# Single changes in a nanobody designed against a bacterial VOC domain protein

The target is a bacterial protein containing a VOC (vicinal oxygen chelate) domain, and the sequence used may be just one domain of it. The site is a largely helical surface that is rich in charged and polar side chains. The binder is a 113-residue nanobody (VHH). All structures and outcomes here are computed, so every shift in binding is a prediction and not a measurement.

Target sequence: MSDLGLTHIALEVTDIDKSIEFYQKYARMKIVHRRVDEKTQVDVAWISDLTRPFVIVLLKMPKIKGKLLPQSHLGVALESREMVDLYCQEASAEGLLIDGPNDWGFPVGYWAYLQDPDGHTLEISFGQMIKFTVEQSI

Starting nanobody: EVQLVESGGGVVQPGGSLRLSCVASRIDISDNLMAWYRQTPGNQRDWLATIYTGGSTRYADSVKGRFTVSRDNAKNTVYLQMNSLRPEDTALYYCRDIYNNYWGQGTLVTVSS

Backbone model:
């Protein structure tokens, strides 16, 4: 079994355990691999939601050089508008809500932007119907 | 499928304490994120506390210092210790398995004179 296609994105982070907690909560990701890299001595985690063979690679750095600002972001889908509202409430209570919830309707959906501990943007959404759109292109 | 059963709710006076329990089945809570929420009629569920796989915890400001989330992995049970209860804490309390997004049926807490 070999990998094919898009398999990862790498993010520089300053506190890898805080980053793991953020993505565990807001993106339902699990640690699937953890190491200190033998060549670079960098602390590394791979996290995935296990829905497909795709990981976020978290690389611990003393200072990060670039961020996913809101026009560059990762997106995750949630089960409902109510779940988007719930996560907006939770994120706001933690000071992590950048923008939303916003109702732009299909194909953009009901969405919000969250800020991870290093300022990388995560979009949470409902109603974008990505799977449907991709399947129509087959 | 995952089943979560909350218990320990009841009626208490202001300033009192309760401990809620959430017993899980068909998941291993040591590998999961577990959280507590509460809900009053006609309102969205409010997040209260999360306990992470490594044992770290986070709390909403409204309960920080009064509520403590903990777990007993051997009993597959998550707890919410609630101290210094106020009438505003009256609600239906839910536990949630974050990875699978399962909710319990809830346990009612009433804080009244």
């Amino acid at each position: 079994m070999s990998d094919l296609g898009l398999t990862h994105i790498a993010l520089e982070v300053t506190d890898i355990d805080k980053s793991i907690e953020f993505y565990q909560k807001y993106a339902r990701m699990k640690i699937v691999h953890r190491r200190v890299d033998e060549k670079t001595q960098v602390d590394v985690a791979w996290i995935s939601d296990l829905t497909r063979p795709f990981v976020i690679v978290l690389l611990k750095m003393p200072k990060i050089k670039g961020k996913l600002l809101p026009q560059s972001h990762l997106g995750v889908a949630l089960e409902s508008r109510e779940m988007v509202d719930l996560y907006c409430q939770e994120a706001s209570a933690e000071g992590l809500l950048i923008d939303g919830p916003n109702d732009w309707g299909f194909p953009v959906g009901y969405w919000a932007y969250l800020q991870d501990p290093d300022g990388h943007t995560l979009e949470i959404s409902f109603g974008q119907m990505i799977k449907f759109t991709v399947e129509q292109s087959i | 499928e995952v089943q979560l059963v909350e218990s320990g709710g009841g009626v208490v006076q202001p300033g009192g304490s309760l401990r809620l329990s959430c017993v899980a089945s068909r998941i291993d809570i040591s590998d999961n994120l577990m959280a507590w929420y509460r809900q009053t009629p006609g309102n969205q569920r409010d997040w209260l506390a999360t306990i992470y796989t490594g044992g770290s915890t986070r709390y909403a400001d409204s309960v920080k210092g009064r509520f403590t989330v903990s777990r007993d992995n051997a009993k597959n049970t998550v707890y919410l210790q609630m101290n210094s209860l106020r009438p505003e804490d009256t609600a239906l309390y839910y536990c949630r398995d974050i990875y699978n997004n399962y909710w319990g049926q809830g346990t009612l807490v009433t804080v009244s004179s």

Residues are numbered sequentially along each chain, not by an antibody scheme. In the starting model, the nanobody's three CDR loops meet target residues between E21 and K30. Its framework, with parts of CDR2 and CDR3, meets a second stretch between E79 and E94. Each round makes one change to the template, meaning the best nanobody so far, and is judged against it.

Round 1. L33F changes a CDR1 leucine that packs against Q24 and K25 on a target helix. The change is predicted to be severely damaging, and the starting design remains the template. The variant cannot be placed on the target with confidence. A likely reason is that the space beside the helix fits a leucine but not a larger, rigid ring.

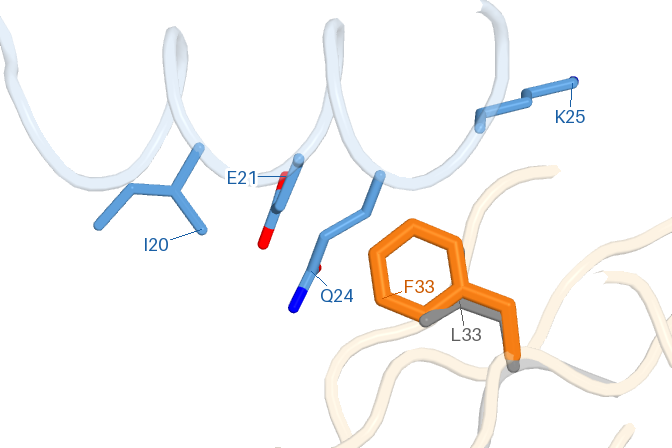
L33F near target E21, Q24 and K25, with the old side chain in gray, the new one in orange and target residues in blue. Each close-up shows one of several predicted models, with close polar atoms joined by dashes; the discussion ignores those that don't recur across predictions.

Round 2. I98T alters a CDR3 residue whose backbone forms a hydrogen bond with target R28. The variant outperforms the template in silico and replaces it. T98 keeps the backbone bond, while the neighboring binder residue Y99 loses its contacts with target M29. Threonine is branched like isoleucine but smaller and more polar, which may suit these charged surroundings, although the contacts themselves do not explain the gain.

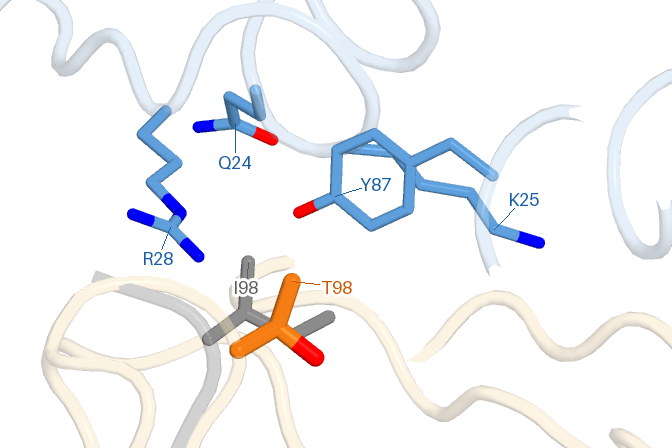
I98T with target Q24, K25, R28 and Y87.

Round 3. Y99G removes a CDR3 tyrosine side chain that lies against target R28 and K30. The result is a far poorer predicted binder with no reliable pose, and it is set aside. An aromatic face can rest on the long side chains of arginine and lysine and interact favorably with their positive charges. Glycine offers no such surface and may also loosen the loop.

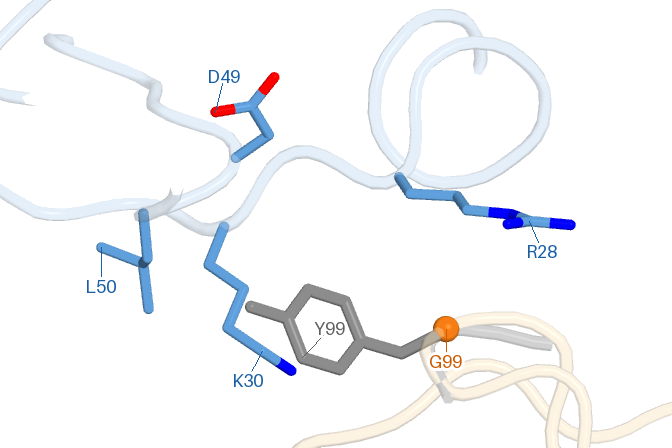
Y99G with target R28, K30, D49 and L50.

Round 4. Y52F takes the hydroxyl off a CDR2 tyrosine that packs against target E21. The change is predicted to be tolerated, but it brings no clear gain and is not kept. F52 packs against target E21 and K25. Among other shifts, binder Y99 regains a hydrogen bond to the target M29 backbone, and binder N101 loses one to target E79. The hydroxyl appears dispensable as long as the ring stays.

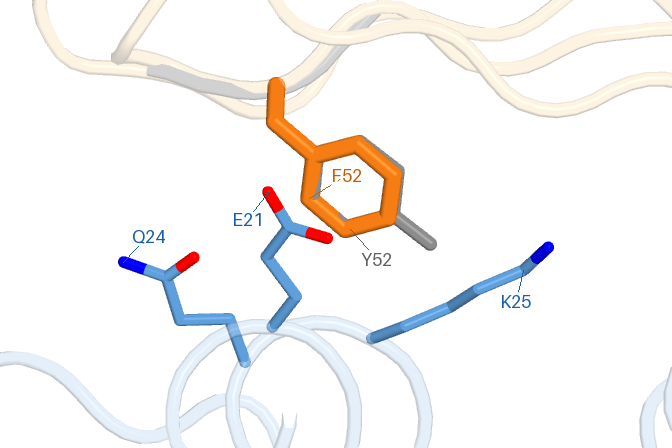
Y52F with target E21, Q24 and K25.

Round 5. Y99L puts leucine in place of the tyrosine resting on target R28 and K30. This variant underperforms the template by a wide margin in silico and is dropped. No dependable pose emerges, which suggests that a branched hydrophobic group cannot substitute for the flat tyrosine side chain against these basic residues.

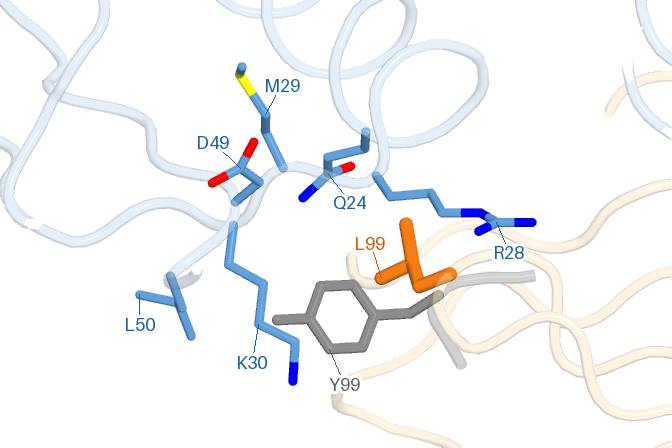
Y99L with target R28, M29 and K30.

Round 6. Y99M introduces methionine at the same contact with target R28 and K30. The change is predicted to be highly damaging, so Y99 stays. Once more the modelled placement is uncertain. Methionine is long and flexible, yet it does not rescue the position. The requirement is probably for the aromatic ring, its hydroxyl or both.

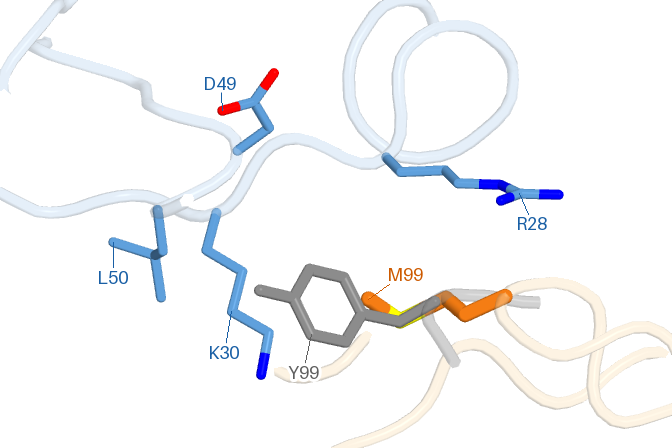
Y99M with target R28, K30, D49 and L50.

Round 7. N101G removes a CDR3 asparagine side chain that touches target R28, E79 and M83 and forms a hydrogen bond with E79. The variant is a poorer predicted binder and is not retained. G101 makes no persistent contact with the target. Nearby, binder R96 leaves target Y87 and settles against M83. Position 101 seems to need a side chain that reaches target E79, and the added flexibility of glycine may also carry a cost.

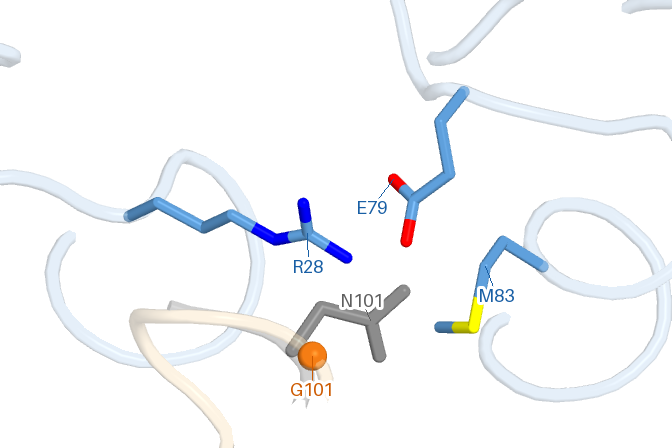
N101G with target R28, E79 and M83.

Round 8. Y52G strips away the CDR2 ring that lies against target E21. In silico the variant underperforms badly, and the template is unchanged. The complex has no well-defined pose. Since phenylalanine is tolerated here, the loss most likely reflects the missing ring and the packing it provides against the target helix.

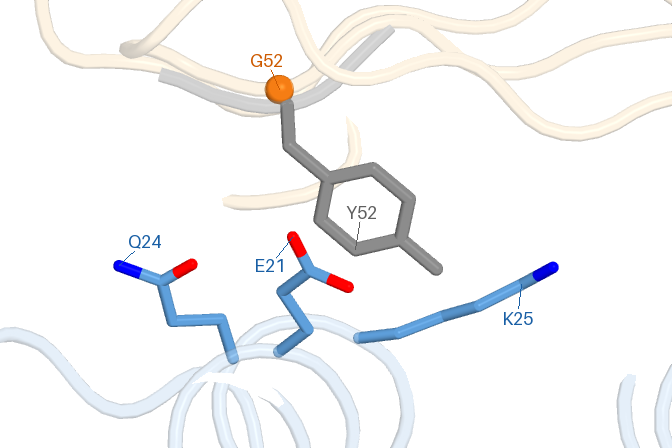
Y52G with target E21, Q24 and K25.

Round 9. N100D adds a negative charge at a CDR3 position that has no lasting contact with the target. The change is predicted to be tolerated, with no clear benefit, and is not carried forward. D100 also stays clear of the target. Contacts elsewhere shift both ways: binder D46 gains a hydrogen bond to target Q89, for example, while binder N101 loses its bond to target E79. A side chain outside the interface plausibly has little influence, even in a loop that contacts the target.

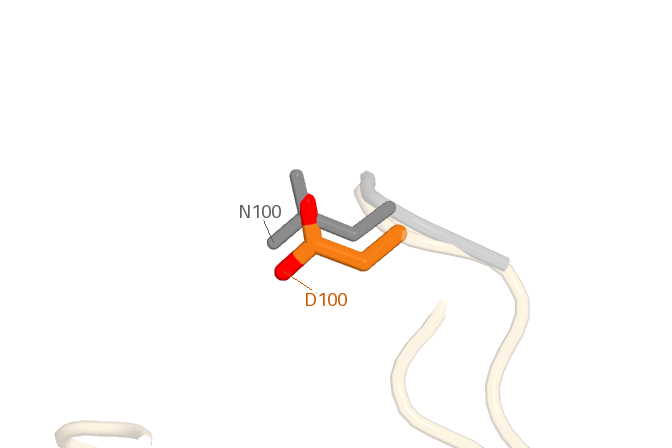
N100D, with no target residue near enough to be drawn.

Round 10. L33R places arginine where the CDR1 leucine meets target Q24 and K25. It gives a much poorer predicted binder, which cannot be positioned reliably and is discarded. Arginine would bring a positive charge close to target K25. Because the uncharged phenylalanine also fares badly, excess size is the simplest explanation for both results.

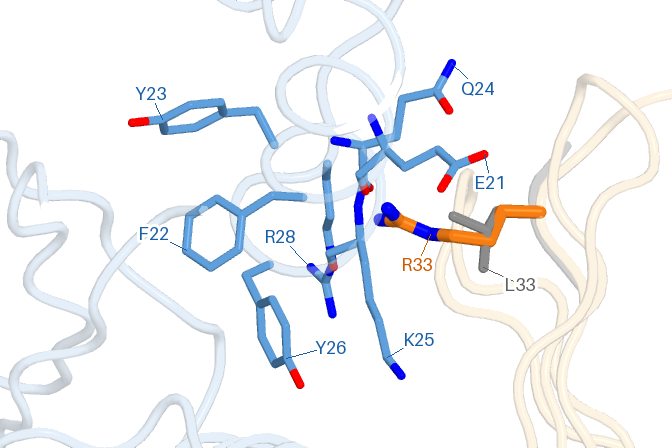
L33R with target E21, Q24, K25 and R28.

Round 11. Y52R exchanges the CDR2 tyrosine on target E21 for arginine. The change is predicted to be strongly damaging, and the template keeps Y52. The model yields no trustworthy pose. Although arginine could in principle pair with target E21, it lacks an aromatic ring and would sit near target K25 and the binder's own R58, both of which are positive.

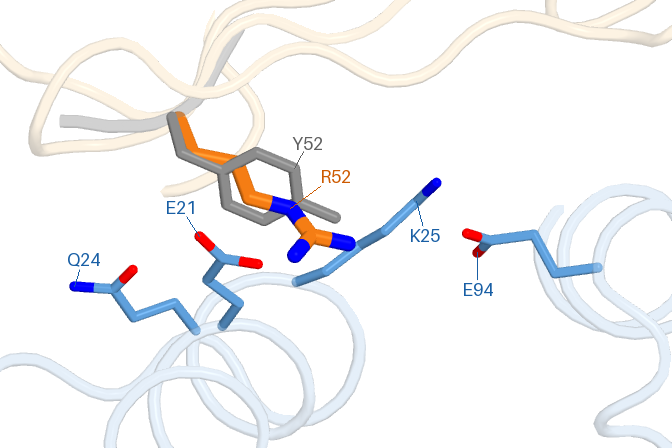
Y52R with target E21, Q24, K25 and E94.

Round 12. G54S adds a small polar side chain at a CDR2 glycine that has no consistent target contact. The change is predicted to be advantageous, and the new template carries it together with I98T. S54 just grazes target E21, and binder N32 gains a hydrogen bond to target K30. A hydroxyl near the glutamate may help, as may a less flexible loop, but so light a contact leaves the cause uncertain.

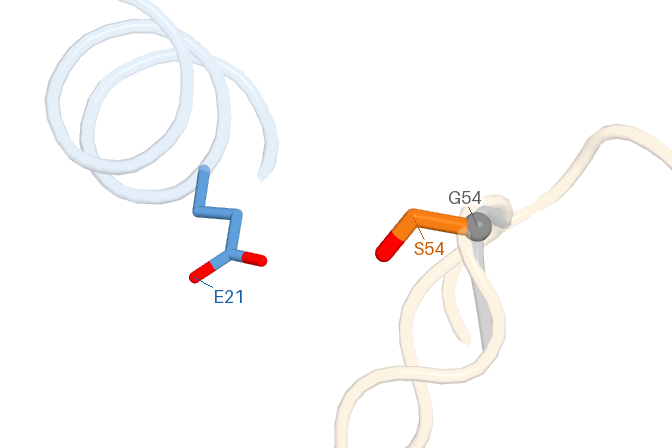
G54S with target E21.

Round 13. N101T replaces the CDR3 asparagine that packs against target R28, E79 and M83. The variant is a better predicted binder and becomes the template. T101 touches only target E79, while framework R45 now packs against target E82 and L86 and forms a salt bridge with E82. Hydrogen bonds from binder D31 and N32 to target K30, and from binder Y37 to target E90, are lost. Unlike glycine, threonine preserves contact with E79, and its compact shape may let the framework settle against the target helix.

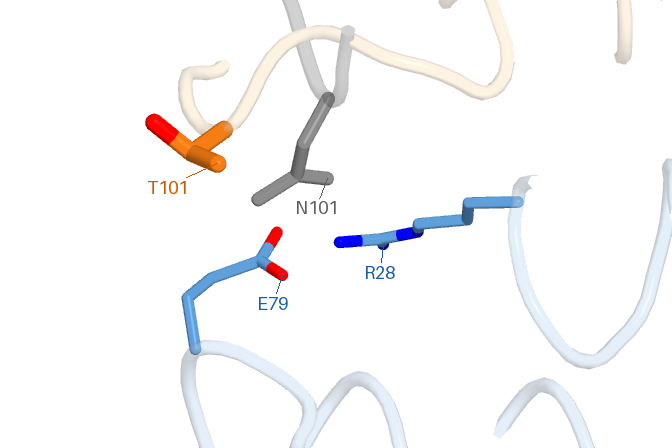
N101T with target R28 and E79.

Round 14. R96W changes a CDR3 arginine that forms a salt bridge with target E79 and packs against M83, while lying close to the like-charged target R28. The variant underperforms the template heavily in silico and is rejected. W96 still touches target M83 but cannot make the salt bridge. Binder R45 no longer packs against target E82, nor binder T98 against target K25. The pairing with E79 appears to outweigh any repulsion from R28, though the bulk of tryptophan may also disturb the fit.

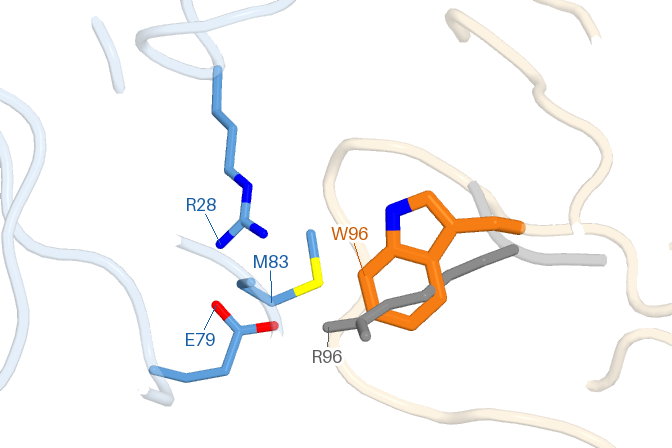
R96W with target R28, E79 and M83.

Round 15. R58F replaces a CDR2 arginine that forms salt bridges with target E21 and E94 and also packs against E94. The change is predicted to be damaging, so R58 is retained. F58 keeps the packing but loses both salt bridges, and binder W47 and T50 lose hydrogen bonds to target E90. New bonds from binder Y37 to target E90 and from binder T50 to target K25 apparently do not compensate. A position between two glutamates probably favors a positive charge.

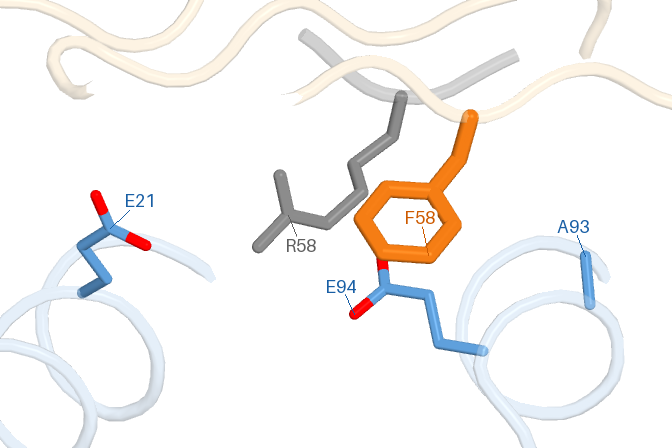
R58F with target E21, A93 and E94.

Round 16. Y52N substitutes asparagine for the CDR2 tyrosine, which in this template packs against target E21 and K25. The variant is a poorer predicted binder and is not adopted. N52 touches target E21 and forms a hydrogen bond with it, but no longer packs against K25. Binder S56 and R58 lose their own interactions with E21. The new bond may explain why asparagine costs less than glycine or arginine, yet it seems to compete with its neighbors and does not replace the ring.

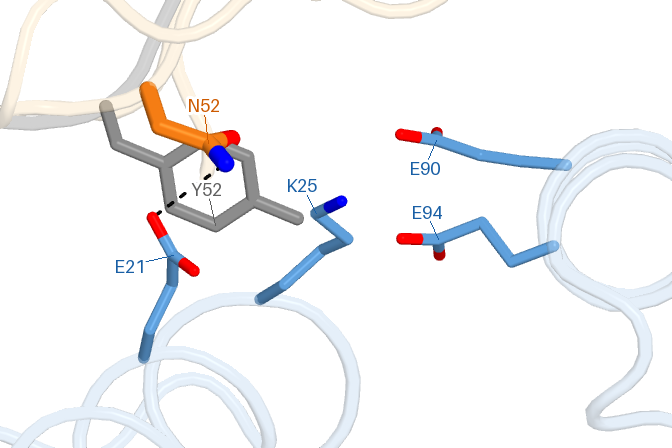
Y52N with target E21, K25, E90 and E94.

The best design overall combines G54S, I98T and N101T. It is a far better predicted binder than the starting nanobody, and its interface is modelled with confidence. In that model, binder S54 forms a hydrogen bond with target E21, and binder T98 packs against target K25 and R28.

Final nanobody: EVQLVESGGGVVQPGGSLRLSCVASRIDISDNLMAWYRQTPGNQRDWLATIYTSGSTRYADSVKGRFTVSRDNAKNTVYLQMNSLRPEDTALYYCRDTYNTYWGQGTLVTVSS

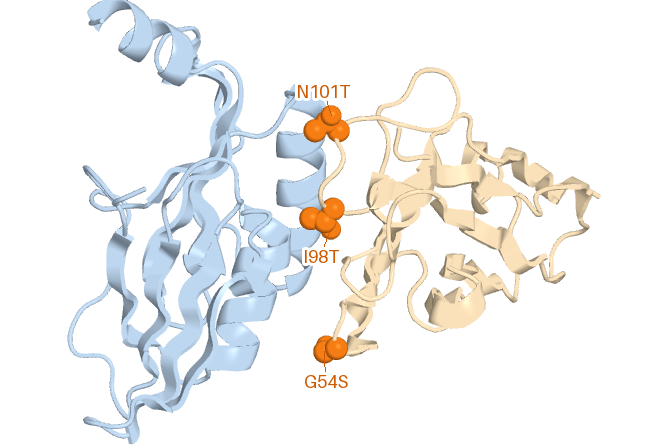
The final complex, with the target in pale blue, the nanobody in pale orange and the side chains that differ from the start as orange spheres.

For this target, the predictions favor a binder that keeps three packing residues: leucine at 33 against target Q24 and K25, an aromatic ring at 52 against target E21 and K25, and tyrosine at 99 against target R28 and K30. They also favor arginines facing the acidic groups, with binder R58 between target E21 and E94 and binder R96 at target E79. The modelled gains come from small hydroxyl-bearing side chains, serine at 54 and threonine at 98 and 101. Framework residues Y37, R45, D46, W47 and W103 cover the target helix from E82 to E90, although no round tests them directly. The changes to avoid, according to the predictions, are larger side chains at 33, loss of the ring at 52 or 99, glycine at 101, and aromatic replacements for the arginines at 58 and 96.